# Editing a minibinder against a phage integrase

The target is a phage integrase from Gammaproteobacteria, possibly just one domain of the protein. The binding site is mostly helical, with a few loop residues, and mixes hydrophobic side chains with polar and charged ones.

Target sequence: MNPPRTFEEVIIPYLQHARQHQRSYETTVHRIKPLREYFAGRVVNDLGGQDIRGYGAHRLDAGASPATINRELAALSAAINHCN

Starting design, a 90-residue minibinder: QNSKIISLKQLDFIFYGLIYFLKYGDDDDDDIDDVIDQTIKQLLNGLKQHPKSKKEFISLLKENGIVEKGLSKRARKQYKKIKKVLKKVQ

Backbone model:
């Protein structure tokens, strides 16, 4: 049984892992930045499909392309997977 | 030992994540393919735990316009993997 984790508790180890793979690190930092702003303080175990739709809408309103949002959501999923 | 319990809320997250990846995937980011493959494994595990949710996922695919021949070549490969998962779940 995994304890609840905040977004920040998930993202820090993921960024440390990405830093060791320098080719992807700058891209990962860029993708993580808007995720941190939107999901600050959220418990990742509580995220559902509504949160994906809400993030997508928020980023579209901010001018991000759907492809950019897709890459950001993939980084979110990767970070969650890395810590589990 | 795997801690593999997937809640209905987490499964809903998996559904919408896969739909987004299929709709807006691009061919320039190999890291996304690994994420999608792992998410498909989670889909199988989640649907085995919640088989009644299979119909919901199929409906979401249809509602979001996900059809095989409308997908990029990369997304088509991932879609075929998803179809294999759906066949494994009753």
């Amino acid at each position: 049984m995994n304890p609840p984790r905040t977004f920040e508790e998930v993202i820090i180890p993921y960024l440390q892992h990405a830093r060791q793979h320098q080719r992807s690190y700058e891209t990962t930092v860029h993708r993580i930045k808007p995720l941190r702003e939107y999901f600050a303080g959220r418990v990742v175990n509580d995220l559902g499909g509504q949160d994906i739709r809400g993030y997508g809408a928020h980023r579209l309103d901010a001018g991000a392309s759907p492809a950019t949002i897709n890459r950001e959501l993939a980084a979110l999923s990767a970070a969650i997977n890395h810590c589990n | 030992q795997n801690s593999k319990i997937i809640s209905l809320k987490q499964l809903d997250f998996i559904f919408y994540g896969l739909i987004y990846f299929l709709k807006y995937g691009d061919d320039d980011d190999d890291d996304i393919d690994d994420v999608i493959d792992q998410t498909i494994k989670q889909l199988l595990n989640g649907l085995k735990q919640h088989p009644k949710s299979k119909k919901e996922f199929i409906s979401l695919l249809k509602e979001n316009g996900i059809v095989e021949k409308g997908l990029s070549k990369r997304a088509r490969k991932q879609y075929k993997k998803i179809k294999k998962v759906l066949k494994k779940v009753q």

Every structure and outcome here comes from computer prediction, and none is measured. Each step edits the binder and compares the variant with the working design, the best so far.

## Step 1: F13Q and F21L

Problem: Does the F13Q, F21L variant hold onto the target as well as before?

Solution: No, it is predicted to hold far less well, and gets no reliable placement. Both phenylalanines sit in the binder's first helix: Phe13 against target Leu47, Gly48, Ile52, Leu76 and Ile80, and Phe21 against target Leu73 and Ala74. Polar glutamine and smaller leucine probably cover these oily surfaces poorly, though either edit could be responsible.

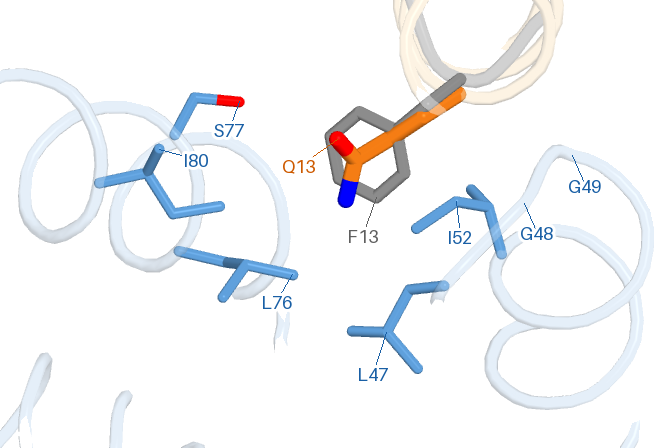
F13Q near target Leu47, Ile52, Leu76 and Ile80, with the old side chain gray, the new one orange and target residues blue. These views use one predicted model apiece and draw its polar contacts as dashes; the description keeps to bonds found in a majority of the models.

## Step 2: Y24N and I32D

Problem: How is binding affected by Y24N and I32D?

Solution: Very negatively, in the prediction, with no trustworthy binding arrangement. Tyr24, in the binder's first helix, meets target Pro66 and Asn70, while the binder's loop residue Ile32 touches target Arg71 and Ala74. Both replacements trade nonpolar surface for short polar groups, a plausible cost.

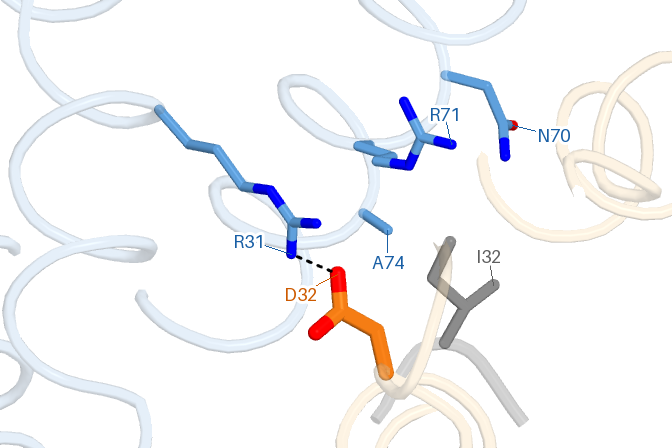
I32D near target Arg31, Asn70, Arg71 and Ala74.

## Step 3: D12N

Problem: Does D12N sacrifice binding strength?

Solution: No, predicted strength is preserved, and the working design stays. In the first helix, asparagine hydrogen-bonds to the backbone of target Gly49 just as aspartate does, so the charge seems dispensable.

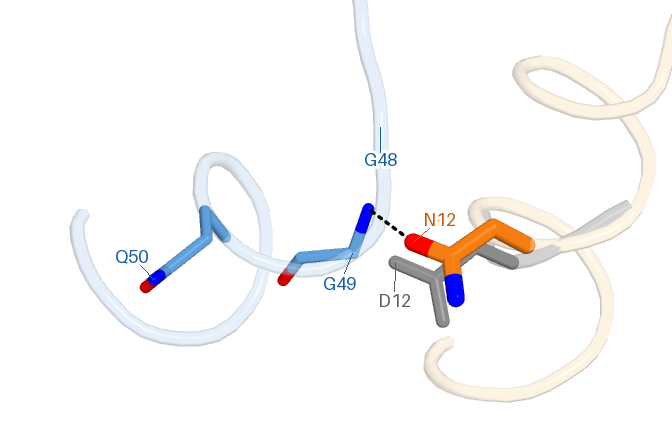
D12N beside target Gly48, Gly49 and Gln50.

## Step 4: Y24M

Problem: Does the Y24M variant keep its grip?

Solution: No, it is expected to hold less well. Methionine still touches target Pro66 and Asn70, but the backbone hydrogen bond with Asn70 disappears. A flexible chain may sit here less securely than a flat ring.

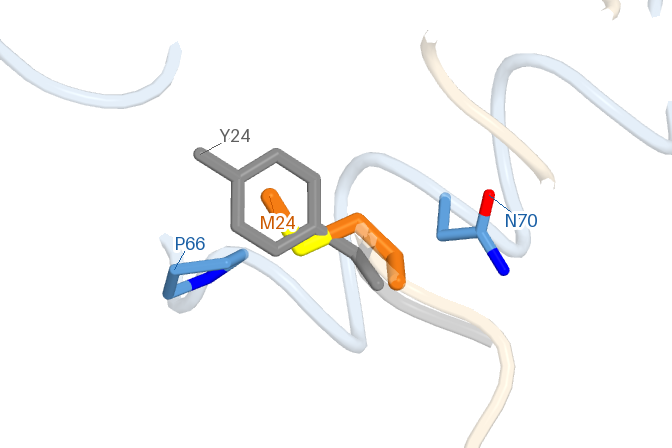
Y24M with target Pro66 and Asn70.

## Step 5: F13I and D26K

Problem: What do F13I and D26K do to binding?

Solution: Predicted binding suffers badly, and the variant cannot be placed with confidence. Isoleucine removes the binder's Phe13 ring from its hydrophobic patch. Lysine puts a positive charge where the binder's loop residue Asp26 pairs with target Arg71. Either could hurt.

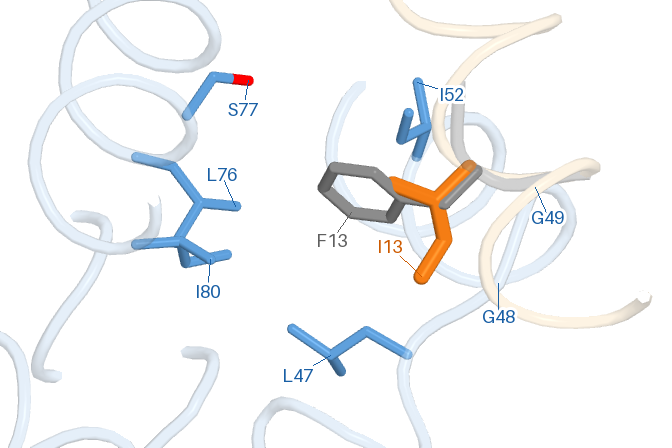
F13I laid onto the earlier design's pose, near target Leu47, Ile52, Leu76 and Ile80.

## Step 6: Q42M

Problem: Does Q42M cost binding strength?

Solution: No, computed strength holds, and the edit is not kept. Either side chain, on the binder's second helix, only grazes target Asn81. Binder Ile32 loses touch with target Arg71, at no apparent cost.

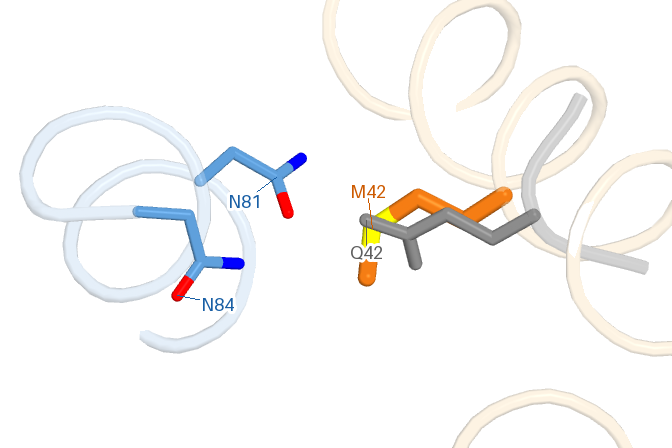
Q42M near target Asn81 and Asn84.

## Step 7: D30N and D31E

Problem: Does the D30N, D31E variant hold on as well as before?

Solution: Yes, and the prediction is even better, so it becomes the working design. Neither of the binder's loop aspartates has a lasting target contact, and nor does its new Asn30. Its Glu31, however, forms a salt bridge with target Arg31. Glutamate's extra reach may help, but the edits are not tested separately.

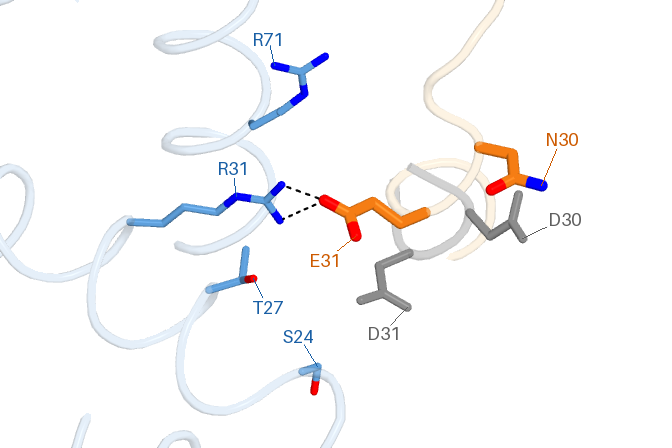
D31E and D30N near target Thr27, Arg31 and Arg71.

## Step 8: F13L and V35N

Problem: How is binding affected by F13L and V35N?

Solution: The predicted effect is strongly negative. Leucine keeps target Gly48 and Ile52 but loses Leu47, Leu76 and Ile80. On the binder's second helix, Val35 touches target Ala74, while its replacement hydrogen-bonds to target Ser77, Asn81 and the backbones of Ala74 and Ala78. Binder Lys9 and Phe21 also lose packing. The new bonds apparently cannot repay the lost hydrophobic contact.

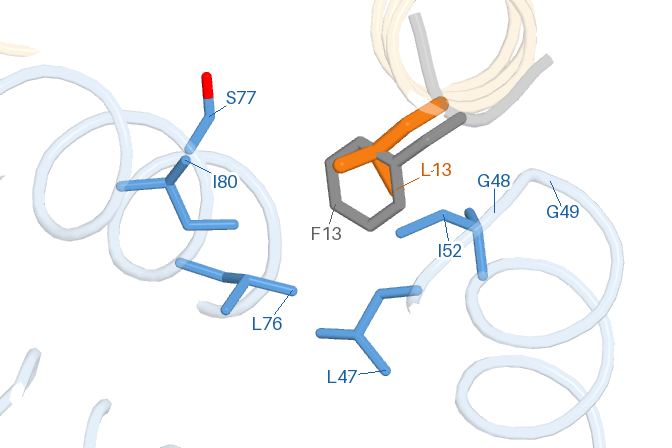
F13L near target Leu47, Gly48, Ile52, Leu76 and Ile80.

## Step 9: D29G and E31D

Problem: Do D29G and E31D sacrifice binding strength?

Solution: No, modelled strength is preserved, and the working design stands. Glycine gives up the salt bridge between binder Asp29 and target Arg71, but binder Asp31 pairs with both target Arg31 and Arg71. One loop acid seems to cover for another, and aspartate evidently can reach from this position too.

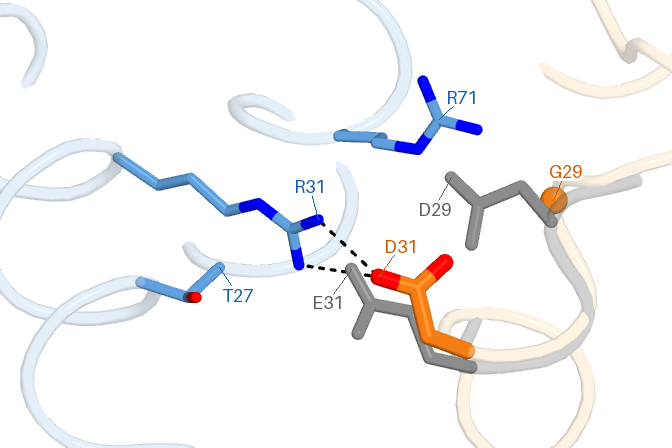
E31D and D29G near target Arg31 and Arg71.

## Step 10: Y20W and Y24F

Problem: Does the Y20W, Y24F variant hold on as well?

Solution: Yes, about as well in the model, so neither edit is adopted. Like the binder's Tyr20 in the first helix, tryptophan meets target Ile69 and Leu73, but it trades target Ile52 for Gly56. Binder Phe24 keeps target Pro66 and loses Asn70, suggesting that the ring matters more than the hydroxyl.

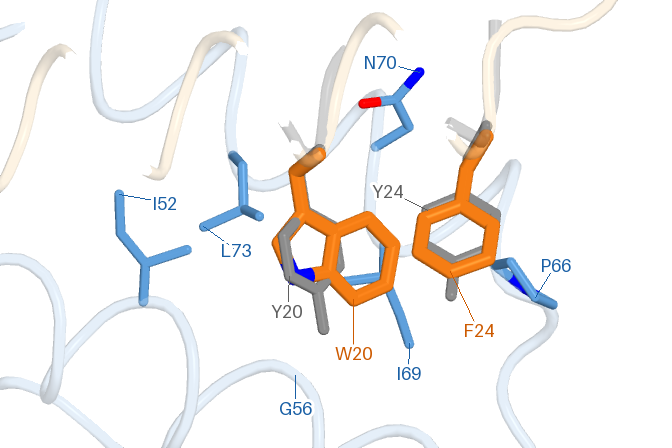
Y20W and Y24F near target Gly56, Pro66, Ile69 and Leu73.

## Step 11: Y20V

Problem: How does binding respond to Y20V?

Solution: Predicted binding hardly changes, and tyrosine stays. Valine keeps target Leu73 but loses Ile52 and Ile69, and binder Phe13 loses target Ile80. Neighbours may compensate: binder Tyr24 picks up target Ile69, while binder Phe21 and Ile32 engage target Asn70.

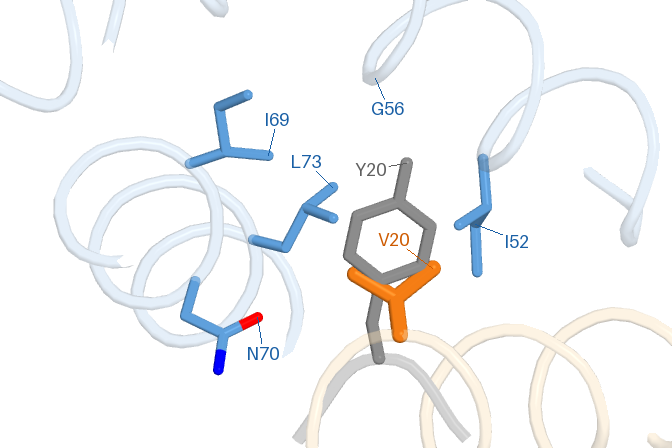
Y20V near target Ile52, Ile69 and Leu73.

## Step 12: Y16M

Problem: Does Y16M give up binding strength?

Solution: No, predicted strength improves, and this becomes the working design. Methionine, in the first helix, touches the same target Gly49, Ile52 and Arg53 as tyrosine. Nearby, binder Tyr20 gains target Gly56 and a backbone hydrogen bond with target Asn70, which binder Phe21 now touches too. The slimmer side chain may let the helix settle more snugly.

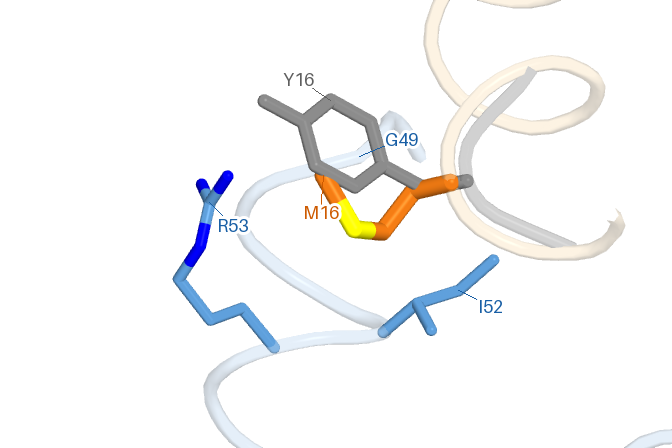
Y16M with target Gly49, Ile52 and Arg53.

## Step 13: V67K and G70N

Problem: Does the V67K, G70N variant hold on as before?

Solution: Yes, just as well by prediction, and the working design is unchanged. Neither binder loop position engages the target consistently, before or after. Binder Lys9 loses its hydrogen bond to the backbone of target Asp46 without evident harm.

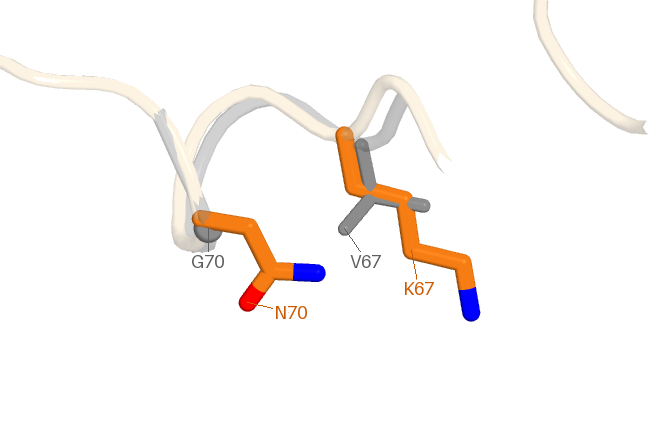
V67K and G70N, with no target residue close enough to draw.

## Step 14: F21Y and V35M

Problem: How is binding affected by F21Y and V35M?

Solution: Very negatively, the model predicts. Binder Met35 extends from target Ala74 to Ala75 and Ala78, but binder Tyr21 loses target Leu73 and Ala74, keeping only Asn70. Binder Tyr20 and Tyr24 lose their backbone hydrogen bonds with target Asn70. The added hydroxyl may not suit the nonpolar patch, or methionine may crowd the fit.

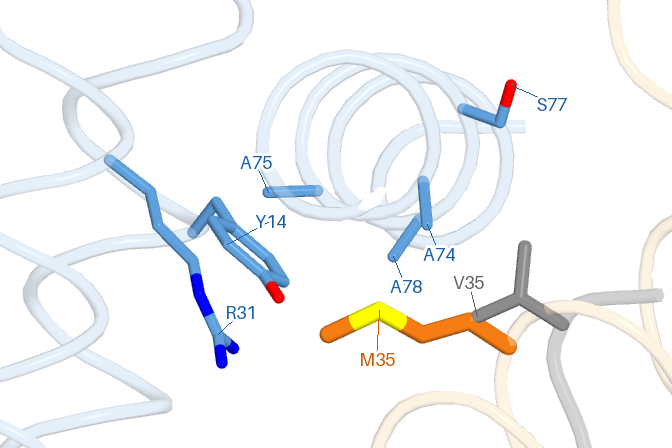
V35M near target Ala74, Ala75 and Ala78.

## Step 15: S3N

Problem: Does S3N sacrifice binding strength?

Solution: No, expected strength is preserved, and serine stays. This loop position near the binder's N-terminus makes no persistent target contact with either side chain.

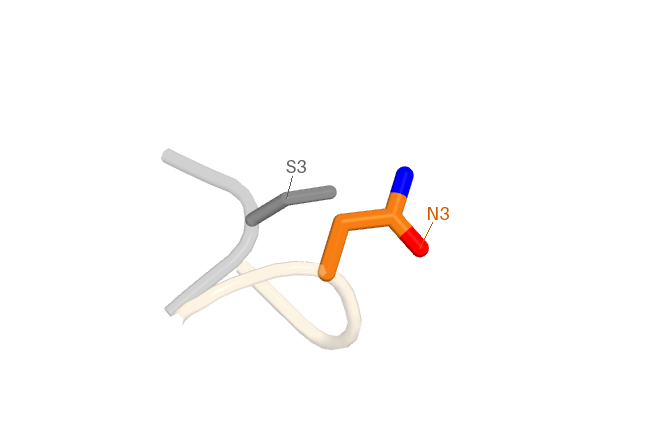
S3N, with no target residue near enough to show.

## Step 16: N64E

Problem: Does the N64E variant keep its hold?

Solution: Yes, its computed hold is about the same, and the edit is set aside. Asn64, in the binder's third helix, has no regular target partner, whereas glutamate forms a salt bridge with target Arg53. Binder Lys9 loses its hydrogen bond to target Asp46, which may offset any gain.

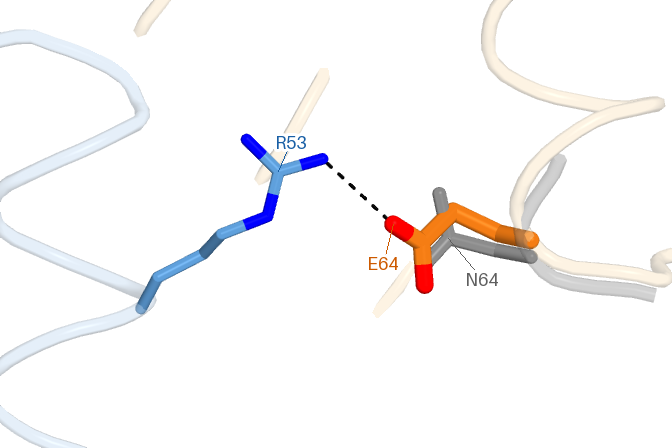
N64E with target Arg53.

## Step 17: F21E and I32L

Problem: What do F21E and I32L do to binding?

Solution: Predicted binding is far weaker. Glutamate hydrogen-bonds with target Asn70 but abandons Leu73 and Ala74. Binder Leu32 keeps target Arg71 and Ala74 while losing Asn70, and the backbone bonds from binder Tyr20 and Tyr24 to target Asn70 disappear. Putting a charge beside a hydrophobic patch is the likelier cause, though it is not isolated.

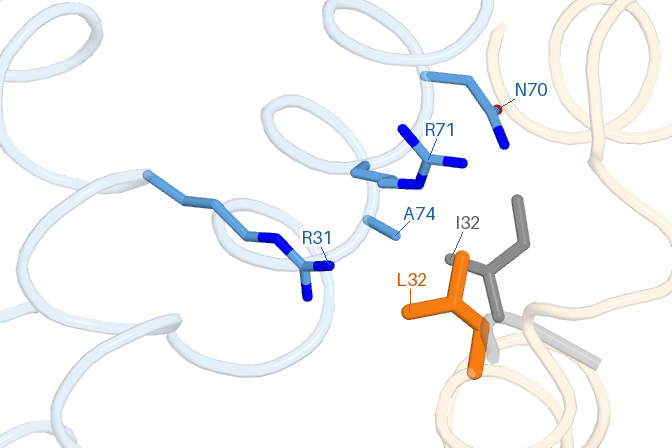
I32L near target Asn70, Arg71 and Ala74.

## Step 18: F13Y and Y24L

Problem: Do F13Y and Y24L sacrifice binding strength?

Solution: Yes, a great deal of predicted strength is lost. Binder Tyr13 hydrogen-bonds to target Ser77 but loses Ile80. Binder Leu24 touches target Pro66, Ile69 and Asn70, but lacks the backbone bond with Asn70, and binder Tyr20 loses contacts too. The added hydroxyl, the missing ring or both may unseat the helix.

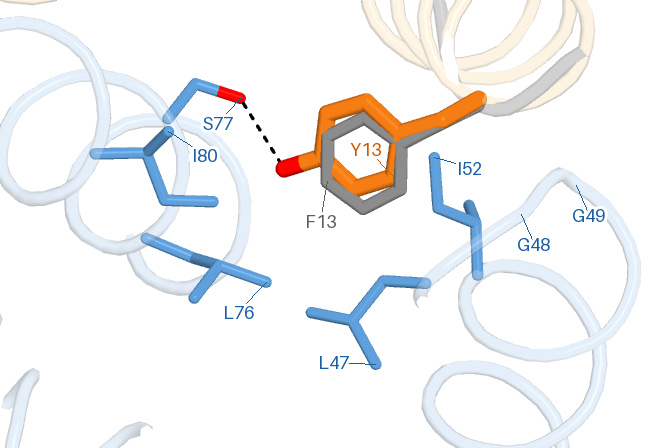
F13Y near target Leu47, Ile52, Leu76, Ser77 and Ile80.

## The resulting design

The best design overall carries D30N, D31E and Y16M. Its predicted binding is far better than the start's, and the interface is modelled with confidence.

Final sequence: QNSKIISLKQLDFIFMGLIYFLKYGDDDDNEIDDVIDQTIKQLLNGLKQHPKSKKEFISLLKENGIVEKGLSKRARKQYKKIKKVLKKVQ

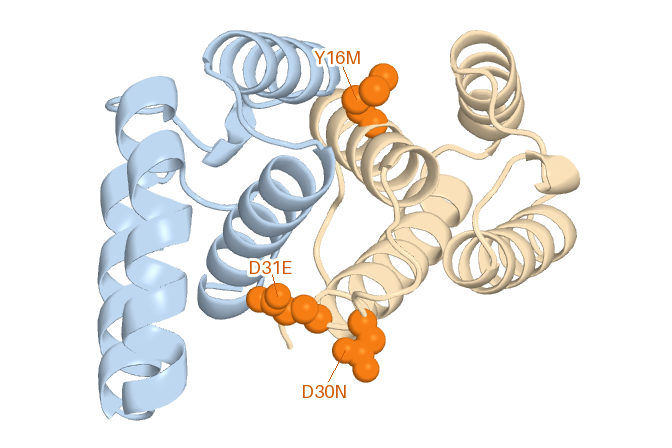
The whole final complex, with the target pale blue, the binder pale orange and the side chains that differ from the start as orange spheres.

## What this target wants from a binder

The predictions favor a helix with a hydrophobic face. Binder Phe13 covers the target patch of Leu47, Ile52, Leu76 and Ile80, and binder Phe21 covers target Leu73 and Ala74. Every variant replacing either fares far worse, although each carries a second edit.

On the same helix, the predictions prefer methionine to tyrosine at position 16, and an aromatic ring at 24 against target Pro66. Position 20 is more forgiving, accepting valine, or tryptophan alongside Y24F. Position 12 takes aspartate or asparagine for its hydrogen bond to target Gly49.

Beyond that helix, the predictions favor acidic loop residues facing target Arg31 and Arg71, with some freedom in their placement. Binder Ile32 and Val35, beside target Ala74, are safest left as they are, though neither is tested alone.

The main thing to avoid is trading hydrophobic coverage for polar contacts: variants that do so are predicted to bind far worse, even when they gain hydrogen bonds.